A tryptophan sits among the strands of this target, a DUF3630 family protein from Thalassotalea, surrounded by charged and polar side chains. A 64-residue helical minibinder lies across it.

Target sequence: MKLTQINSHTVRLDLANQWDQEQALSLSQEILGKLGEHQVIETIAGADRFDCRFRFAEQDFVLHFEHYSESCWIEADDEFNELGIAPLLPVLIKR

Starting binder: MSLMEKVYRLVLYKLEENPKSEEEVQEAAEEFLKENGVGESDRSIYQRARVIVSTSWDKWKKAQ

Structure prediction before any mutation:
Amino acid sequence: MKLTQINSHTVRLDLANQWDQEQALSLSQEILGKLGEHQVIETIAGADRFDCRFRFAEQDFVLHFEHYSESCWIEADDEFNELGIAPLLPVLIKR
Amino acid sequence: MSLMEKVYRLVLYKLEENPKSEEEVQEAAEEFLKENGVGESDRSIYQRARVIVSTSWDKWKKAQ
């Protein structure tokens, strides 16, 4: 899994394998499992997208899957959060 | 057809034009959203489009 940071609040995840919409839930559980302690707050499943809102280290994020482009990314949920996506990066890089 | 599917198809059309940079495609997607009534305060929609372009650009570059 490779990471491409798009801005201070958004990191794109390049998954090693091709995936489809039906796999989004299991992939989300695998990705969030890398974080250790976290809390899933809300999951929204649609025909073309899958969004998982979660809390990690007292901050809220959303894991997104987009079907058409096969995009996967995480964004920080609060624009006033000065840390943005930074707390997640070292944990997502670890195995 | 959903708005994000329309954005993705626009991105594919722009890539077929052999753009000079990812920014050309990013600007096209942003303009498309504005033309479809998406206000600049709808950050999540613009961020989704930005990610679609980013992913599609990298795939297109690797295929060249």

That tryptophan is Trp73, and the binder's third helix covers it and the neighbouring strands. The first helix meets a target loop carrying Tyr68 and Ser69. Each mutant is built on, and compared with, the best design so far, called the reference. All structures and outcomes here are computer predictions, untested by experiment.

## Glycine at position 8

With glycine in place of the binder's Tyr8, the modelled interaction gets much weaker. The tyrosine rests against the target's Tyr68 and Ser69, whereas glycine only grazes Tyr68. Losing the ring probably costs packing, and glycine may also loosen the first helix.

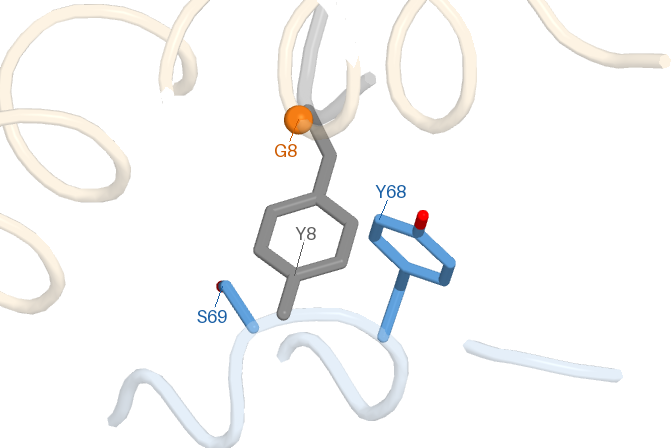
Glycine in place of Tyr8, with the old side chain gray, the new residue orange and the target's Tyr68 and Ser69 blue. Throughout, dashed lines are the polar contacts of just the one model drawn; the discussion ignores those that don't recur across predictions.

## Valine at position 52

Valine in place of Ile52, on the binder's third helix, leaves the modelled interaction about the same. The shorter side chain still reaches the target's Glu66 and Ser69, although the binder's Arg48 stops leaning on the target's Arg49. Isoleucine stays.

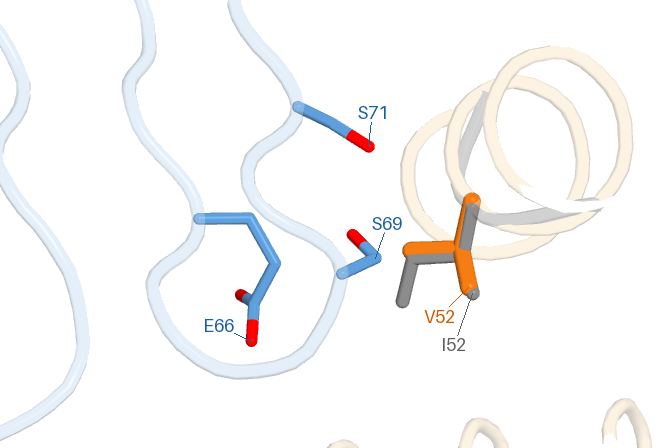
Valine in place of Ile52, near the target's Glu66, Ser69 and Ser71.

## Aspartate at position 8

Aspartate in place of the binder's Tyr8 makes the modelled interaction far weaker. Like tyrosine, it contacts the target's Tyr68 and Ser69, so contact alone is not enough. A small, charged group is probably a poor substitute for a broad ring.

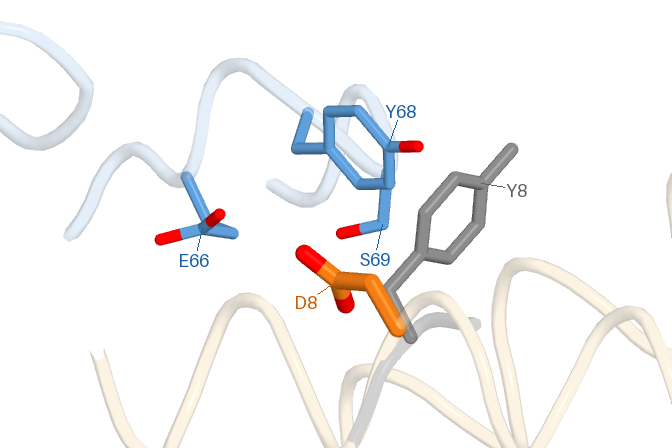
Aspartate in place of Tyr8, with the target's Glu66, Tyr68 and Ser69.

## Glutamate at position 48

The next mutant has glutamate in place of Arg48 on the third helix, and the modelled interaction hardly changes. Arginine forms a salt bridge with the target's Asp51 and a hydrogen bond to His64, but lies near the positive Arg49. Glutamate gives up those bonds, pairs with Arg49 and still touches Trp73. The trade seems even, and arginine is kept.

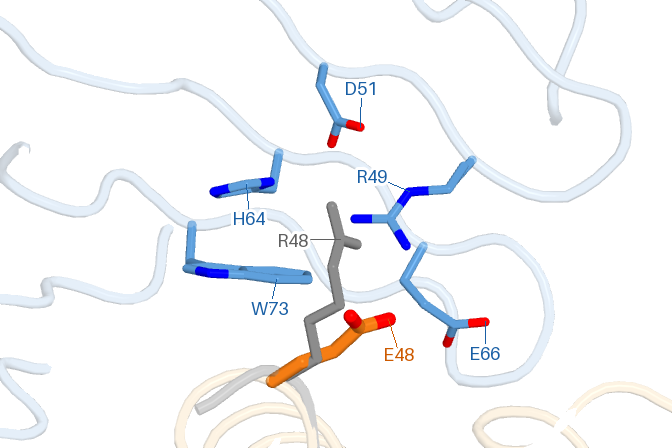
Glutamate in place of Arg48, among the target's Arg49, Asp51, His64 and Trp73.

## Leucine at position 58

Put leucine in place of the binder's Asp58 and the modelled interaction gets weaker. Aspartate, late in the third helix, forms a salt bridge with the target's Arg12 despite the negative Asp14 nearby. Leucine scarcely reaches either, suggesting that the bridge outweighs the repulsion.

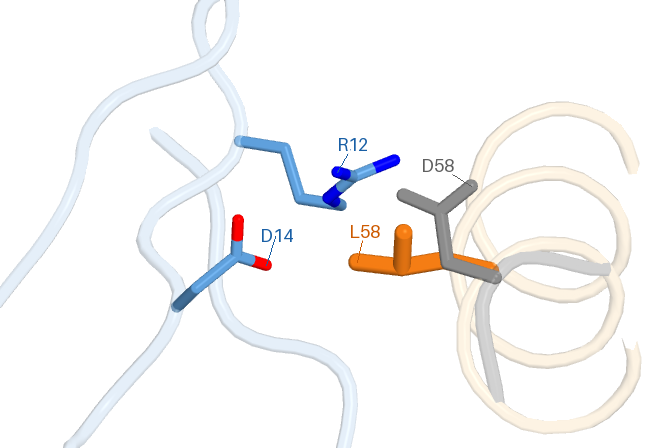
Leucine in place of Asp58, beside the target's Arg12 and Asp14.

## Isoleucine at position 55

Isoleucine in place of Thr55, on the third helix, weakens the modelled interaction sharply. Threonine hydrogen-bonds to the target's Ser71, while isoleucine, lacking a hydroxyl, only presses against Ser71 and Arg12. The binder's Glu5 also loses its bond to the target's Tyr68, and Arg48 its bonds to Asp51 and His64, which suggests a wider shift in fit.

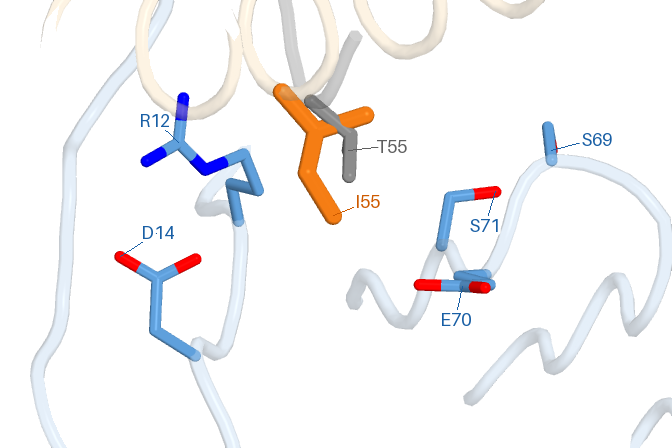
Isoleucine in place of Thr55, near the target's Arg12 and Ser71.

## Glutamate at position 47

With glutamate in place of the binder's Gln47, the modelled interaction holds roughly steady. From the third helix, glutamine just brushes the target's Thr10 and Glu75. Glutamate hydrogen-bonds to Asn7 and Thr10, and the binder's Tyr8 gains a bond to the backbone of the target's Tyr68. Placing a negative charge against Glu75 may cancel these gains. The mutation is dropped.

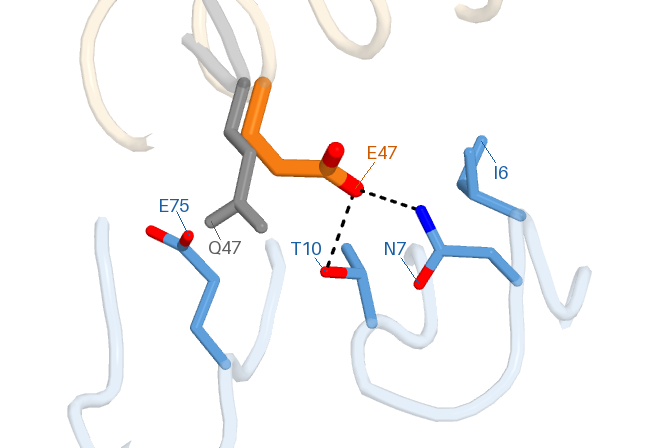
Glutamate in place of Gln47, with the target's Asn7, Thr10 and Glu75.

## Aspartate at position 4

Aspartate in place of Met4, early in the binder's first helix, makes the modelled interaction stronger. Methionine has no lasting contact with the target, while aspartate sits against the target's Glu66. Like charges should repel, so the contacts do not explain the gain. This mutant becomes the reference.

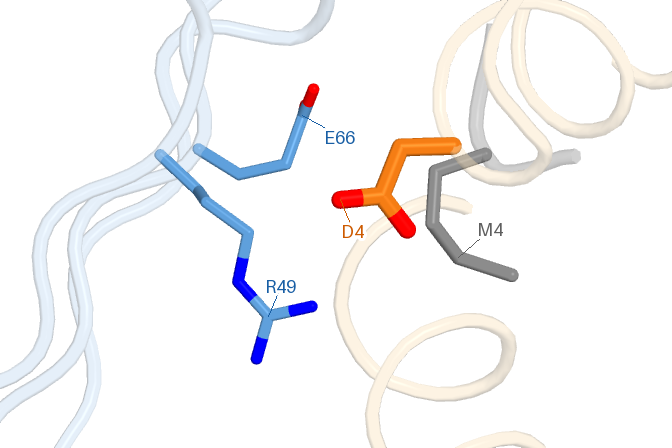
Aspartate in place of Met4, near the target's Arg49 and Glu66.

## Phenylalanine at position 55

Phenylalanine in place of the binder's Thr55 leaves the modelled interaction much weaker. The ring lies against the target's Arg12 and Ser71, but the hydrogen bond to Ser71 disappears, as does the bond from the binder's Lys59 to the backbone of the target's Ser69. Together with isoleucine, this points to a spot suited to a small side chain with a hydroxyl.

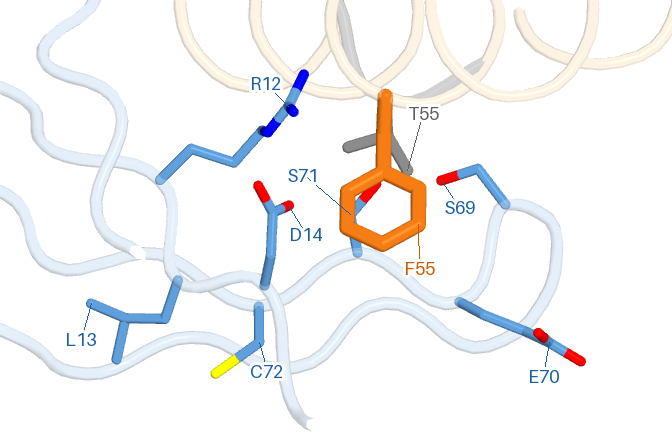
Phenylalanine in place of Thr55, with the target's Arg12, Ser69 and Ser71.

## Asparagine at position 47

The modelled interaction gets stronger with asparagine in place of the binder's Gln47. In the current reference, glutamine hydrogen-bonds only to the target's Thr10, whereas asparagine also bonds to Asn7 and Glu75. Its short, neutral amide can both donate and accept hydrogen bonds, which may suit this cluster better than glutamate's charge.

Nearby, the binder's Ser44 gains a bond to the target's Glu75, Val51 shifts from the target's Ile6 to Arg12, and Arg48 eases off the target's Arg49. The new reference carries both Asp4 and Asn47.

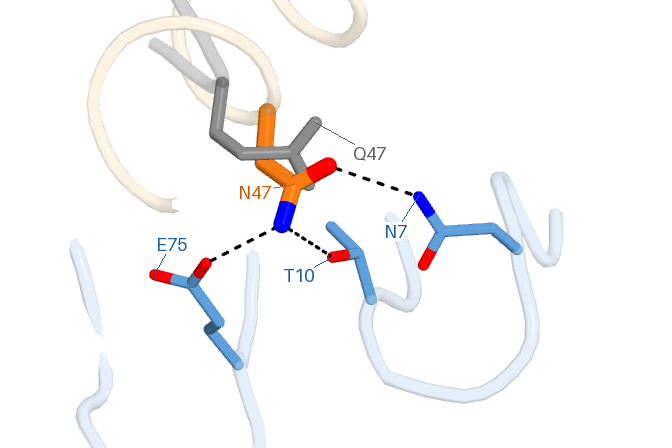
Asparagine in place of Gln47, facing the target's Asn7, Thr10 and Glu75.

## Phenylalanine at position 8

Phenylalanine in place of the binder's Tyr8 makes no real difference to the modelled interaction. It lies against the target's Tyr68 and Ser69 just as tyrosine does. Set beside glycine and aspartate, this suggests that the ring matters and the hydroxyl is dispensable. Tyrosine remains.

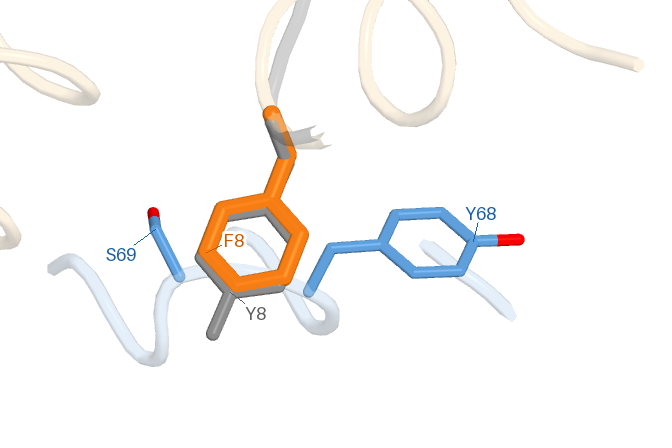
Phenylalanine in place of Tyr8, next to the target's Tyr68 and Ser69.

## Histidine at position 48

With histidine in place of the binder's Arg48, the modelled interaction weakens. Histidine touches the target's Trp73 and Glu66 but loses the bonds to Asp51 and His64. The binder's Ile52 also leaves Glu66, though Asp4 gains a salt bridge to the target's Arg49. Arginine and glutamate each find an oppositely charged partner from this position, which mostly neutral histidine probably cannot.

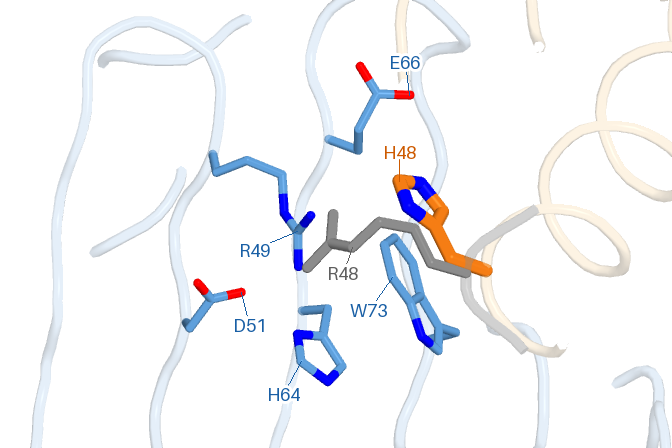
Histidine in place of Arg48, among the target's Asp51, His64, Glu66 and Trp73.

## Glutamine at position 43

Glutamine in place of the binder's Arg43 leaves the modelled interaction essentially unchanged. This third-helix arginine pairs with the target's Glu79 in the starting design, but now only skims Glu75 and Asp78. Glutamine skims Glu75 too, so little seems to be at stake. Arginine stays.

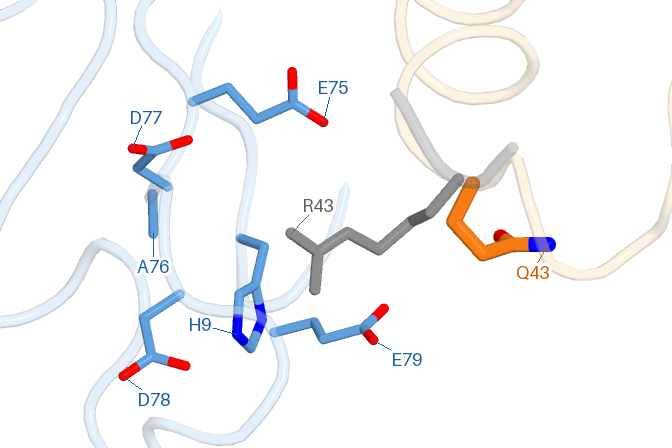
Glutamine in place of Arg43, near the target's Glu75, Asp78 and Glu79.

## Threonine at position 21

The modelled interaction is much the same with threonine in place of Ser21. Neither side chain keeps contact with the target from this binder loop, and the reference stands.

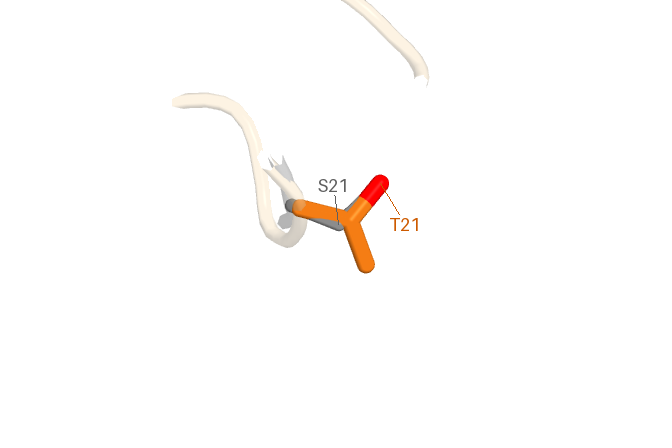
Threonine in place of Ser21, with no target residue close enough to draw.

## Leucine at position 56

Leucine in place of Ser56, on the binder's third helix, gives a weaker modelled interaction. Serine hardly meets the target's Ser69, while leucine presses against it. The added hydrophobic bulk may crowd this polar loop, though no lost contact confirms that.

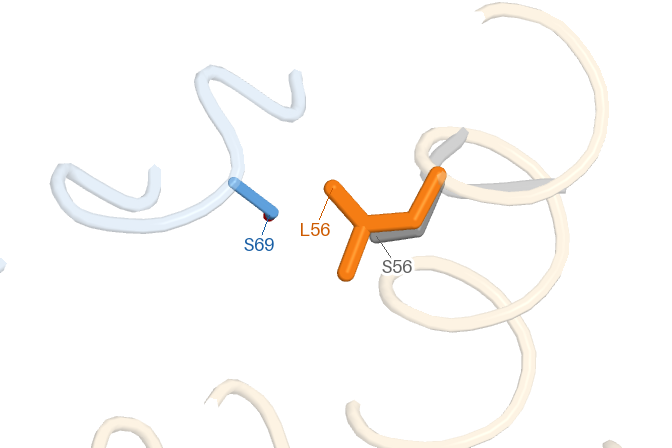
Leucine in place of Ser56, beside the target's Ser69.

## Arginine at position 6

Arginine in place of Lys6, on the binder's first helix, has little effect on the modelled interaction. The positive charge is preserved and neither residue engages the target. Lysine is retained.

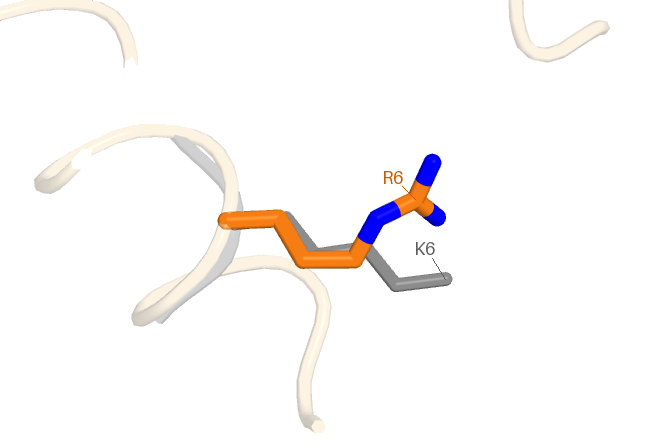
Arginine in place of Lys6, with no target residue near enough to show.

## Leucine at position 61

With leucine in place of the binder's Lys61, the modelled interaction stays about level. This end of the third helix makes no steady contact through either side chain, so removing the charge appears to matter little. The mutation is not kept.

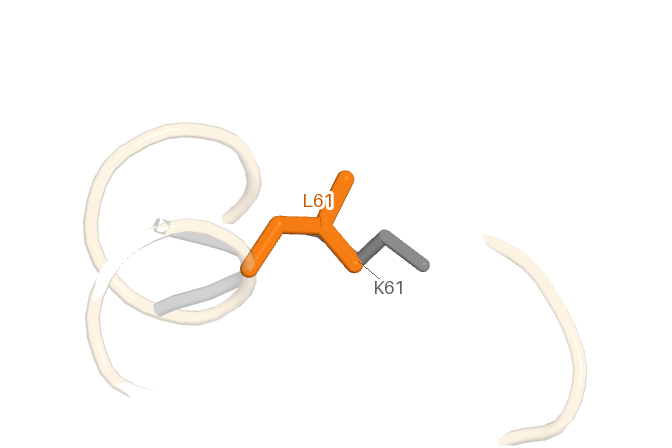
Leucine in place of Lys61, with no target residue in drawing range.

## Threonine at position 44

When the binder has threonine in place of Ser44, the modelled interaction gets weaker. Serine hydrogen-bonds to the target's Glu75, which threonine only grazes, and the binder's Arg48 loses its bond to the target's His64. The extra methyl group may keep the hydroxyl from lining up.

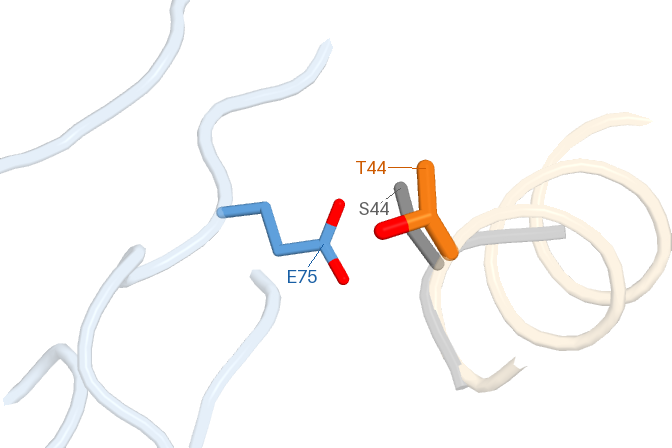
Threonine in place of Ser44, beside the target's Glu75.

## What this target wants

The best design has aspartate in place of Met4 and asparagine in place of Gln47. Its modelled interaction is far stronger than the starting binder's, and its interface is predicted with confidence.

Final binder: MSLDEKVYRLVLYKLEENPKSEEEVQEAAEEFLKENGVGESDRSIYNRARVIVSTSWDKWKKAQ

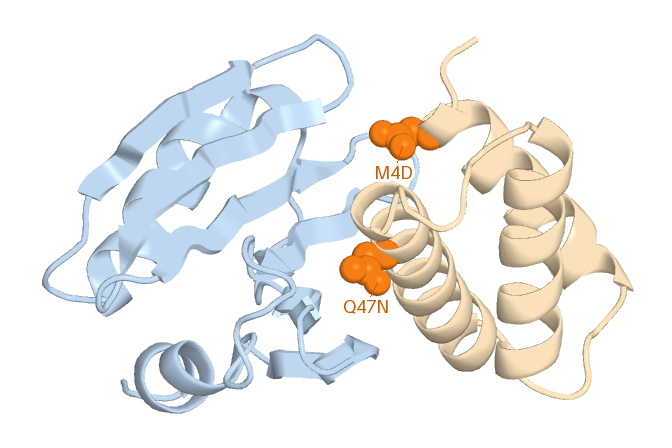
The final complex, with the target pale blue, the binder pale orange and the changed side chains, Asp4 and Asn47, as orange spheres.

On the binder's first helix, the predictions favor an aromatic ring at position 8 against the target's Tyr68 and Ser69. They also prefer aspartate to methionine at position 4, for reasons that remain unclear.

On the third helix, they favor compact polar side chains: Ser44 for the target's Glu75, Asn47 for Asn7, Thr10 and Glu75, Thr55 for Ser71, and Asp58 for Arg12. Position 48, over the target's Trp73, does best with a charge that finds a partner, whether arginine or glutamate. Position 52 accepts isoleucine or valine.

The changes to avoid, by these predictions, are losing the ring at binder position 8, putting histidine at 48, adding even a methyl branch at 44, and placing large hydrophobic side chains at 55, 56 or 58.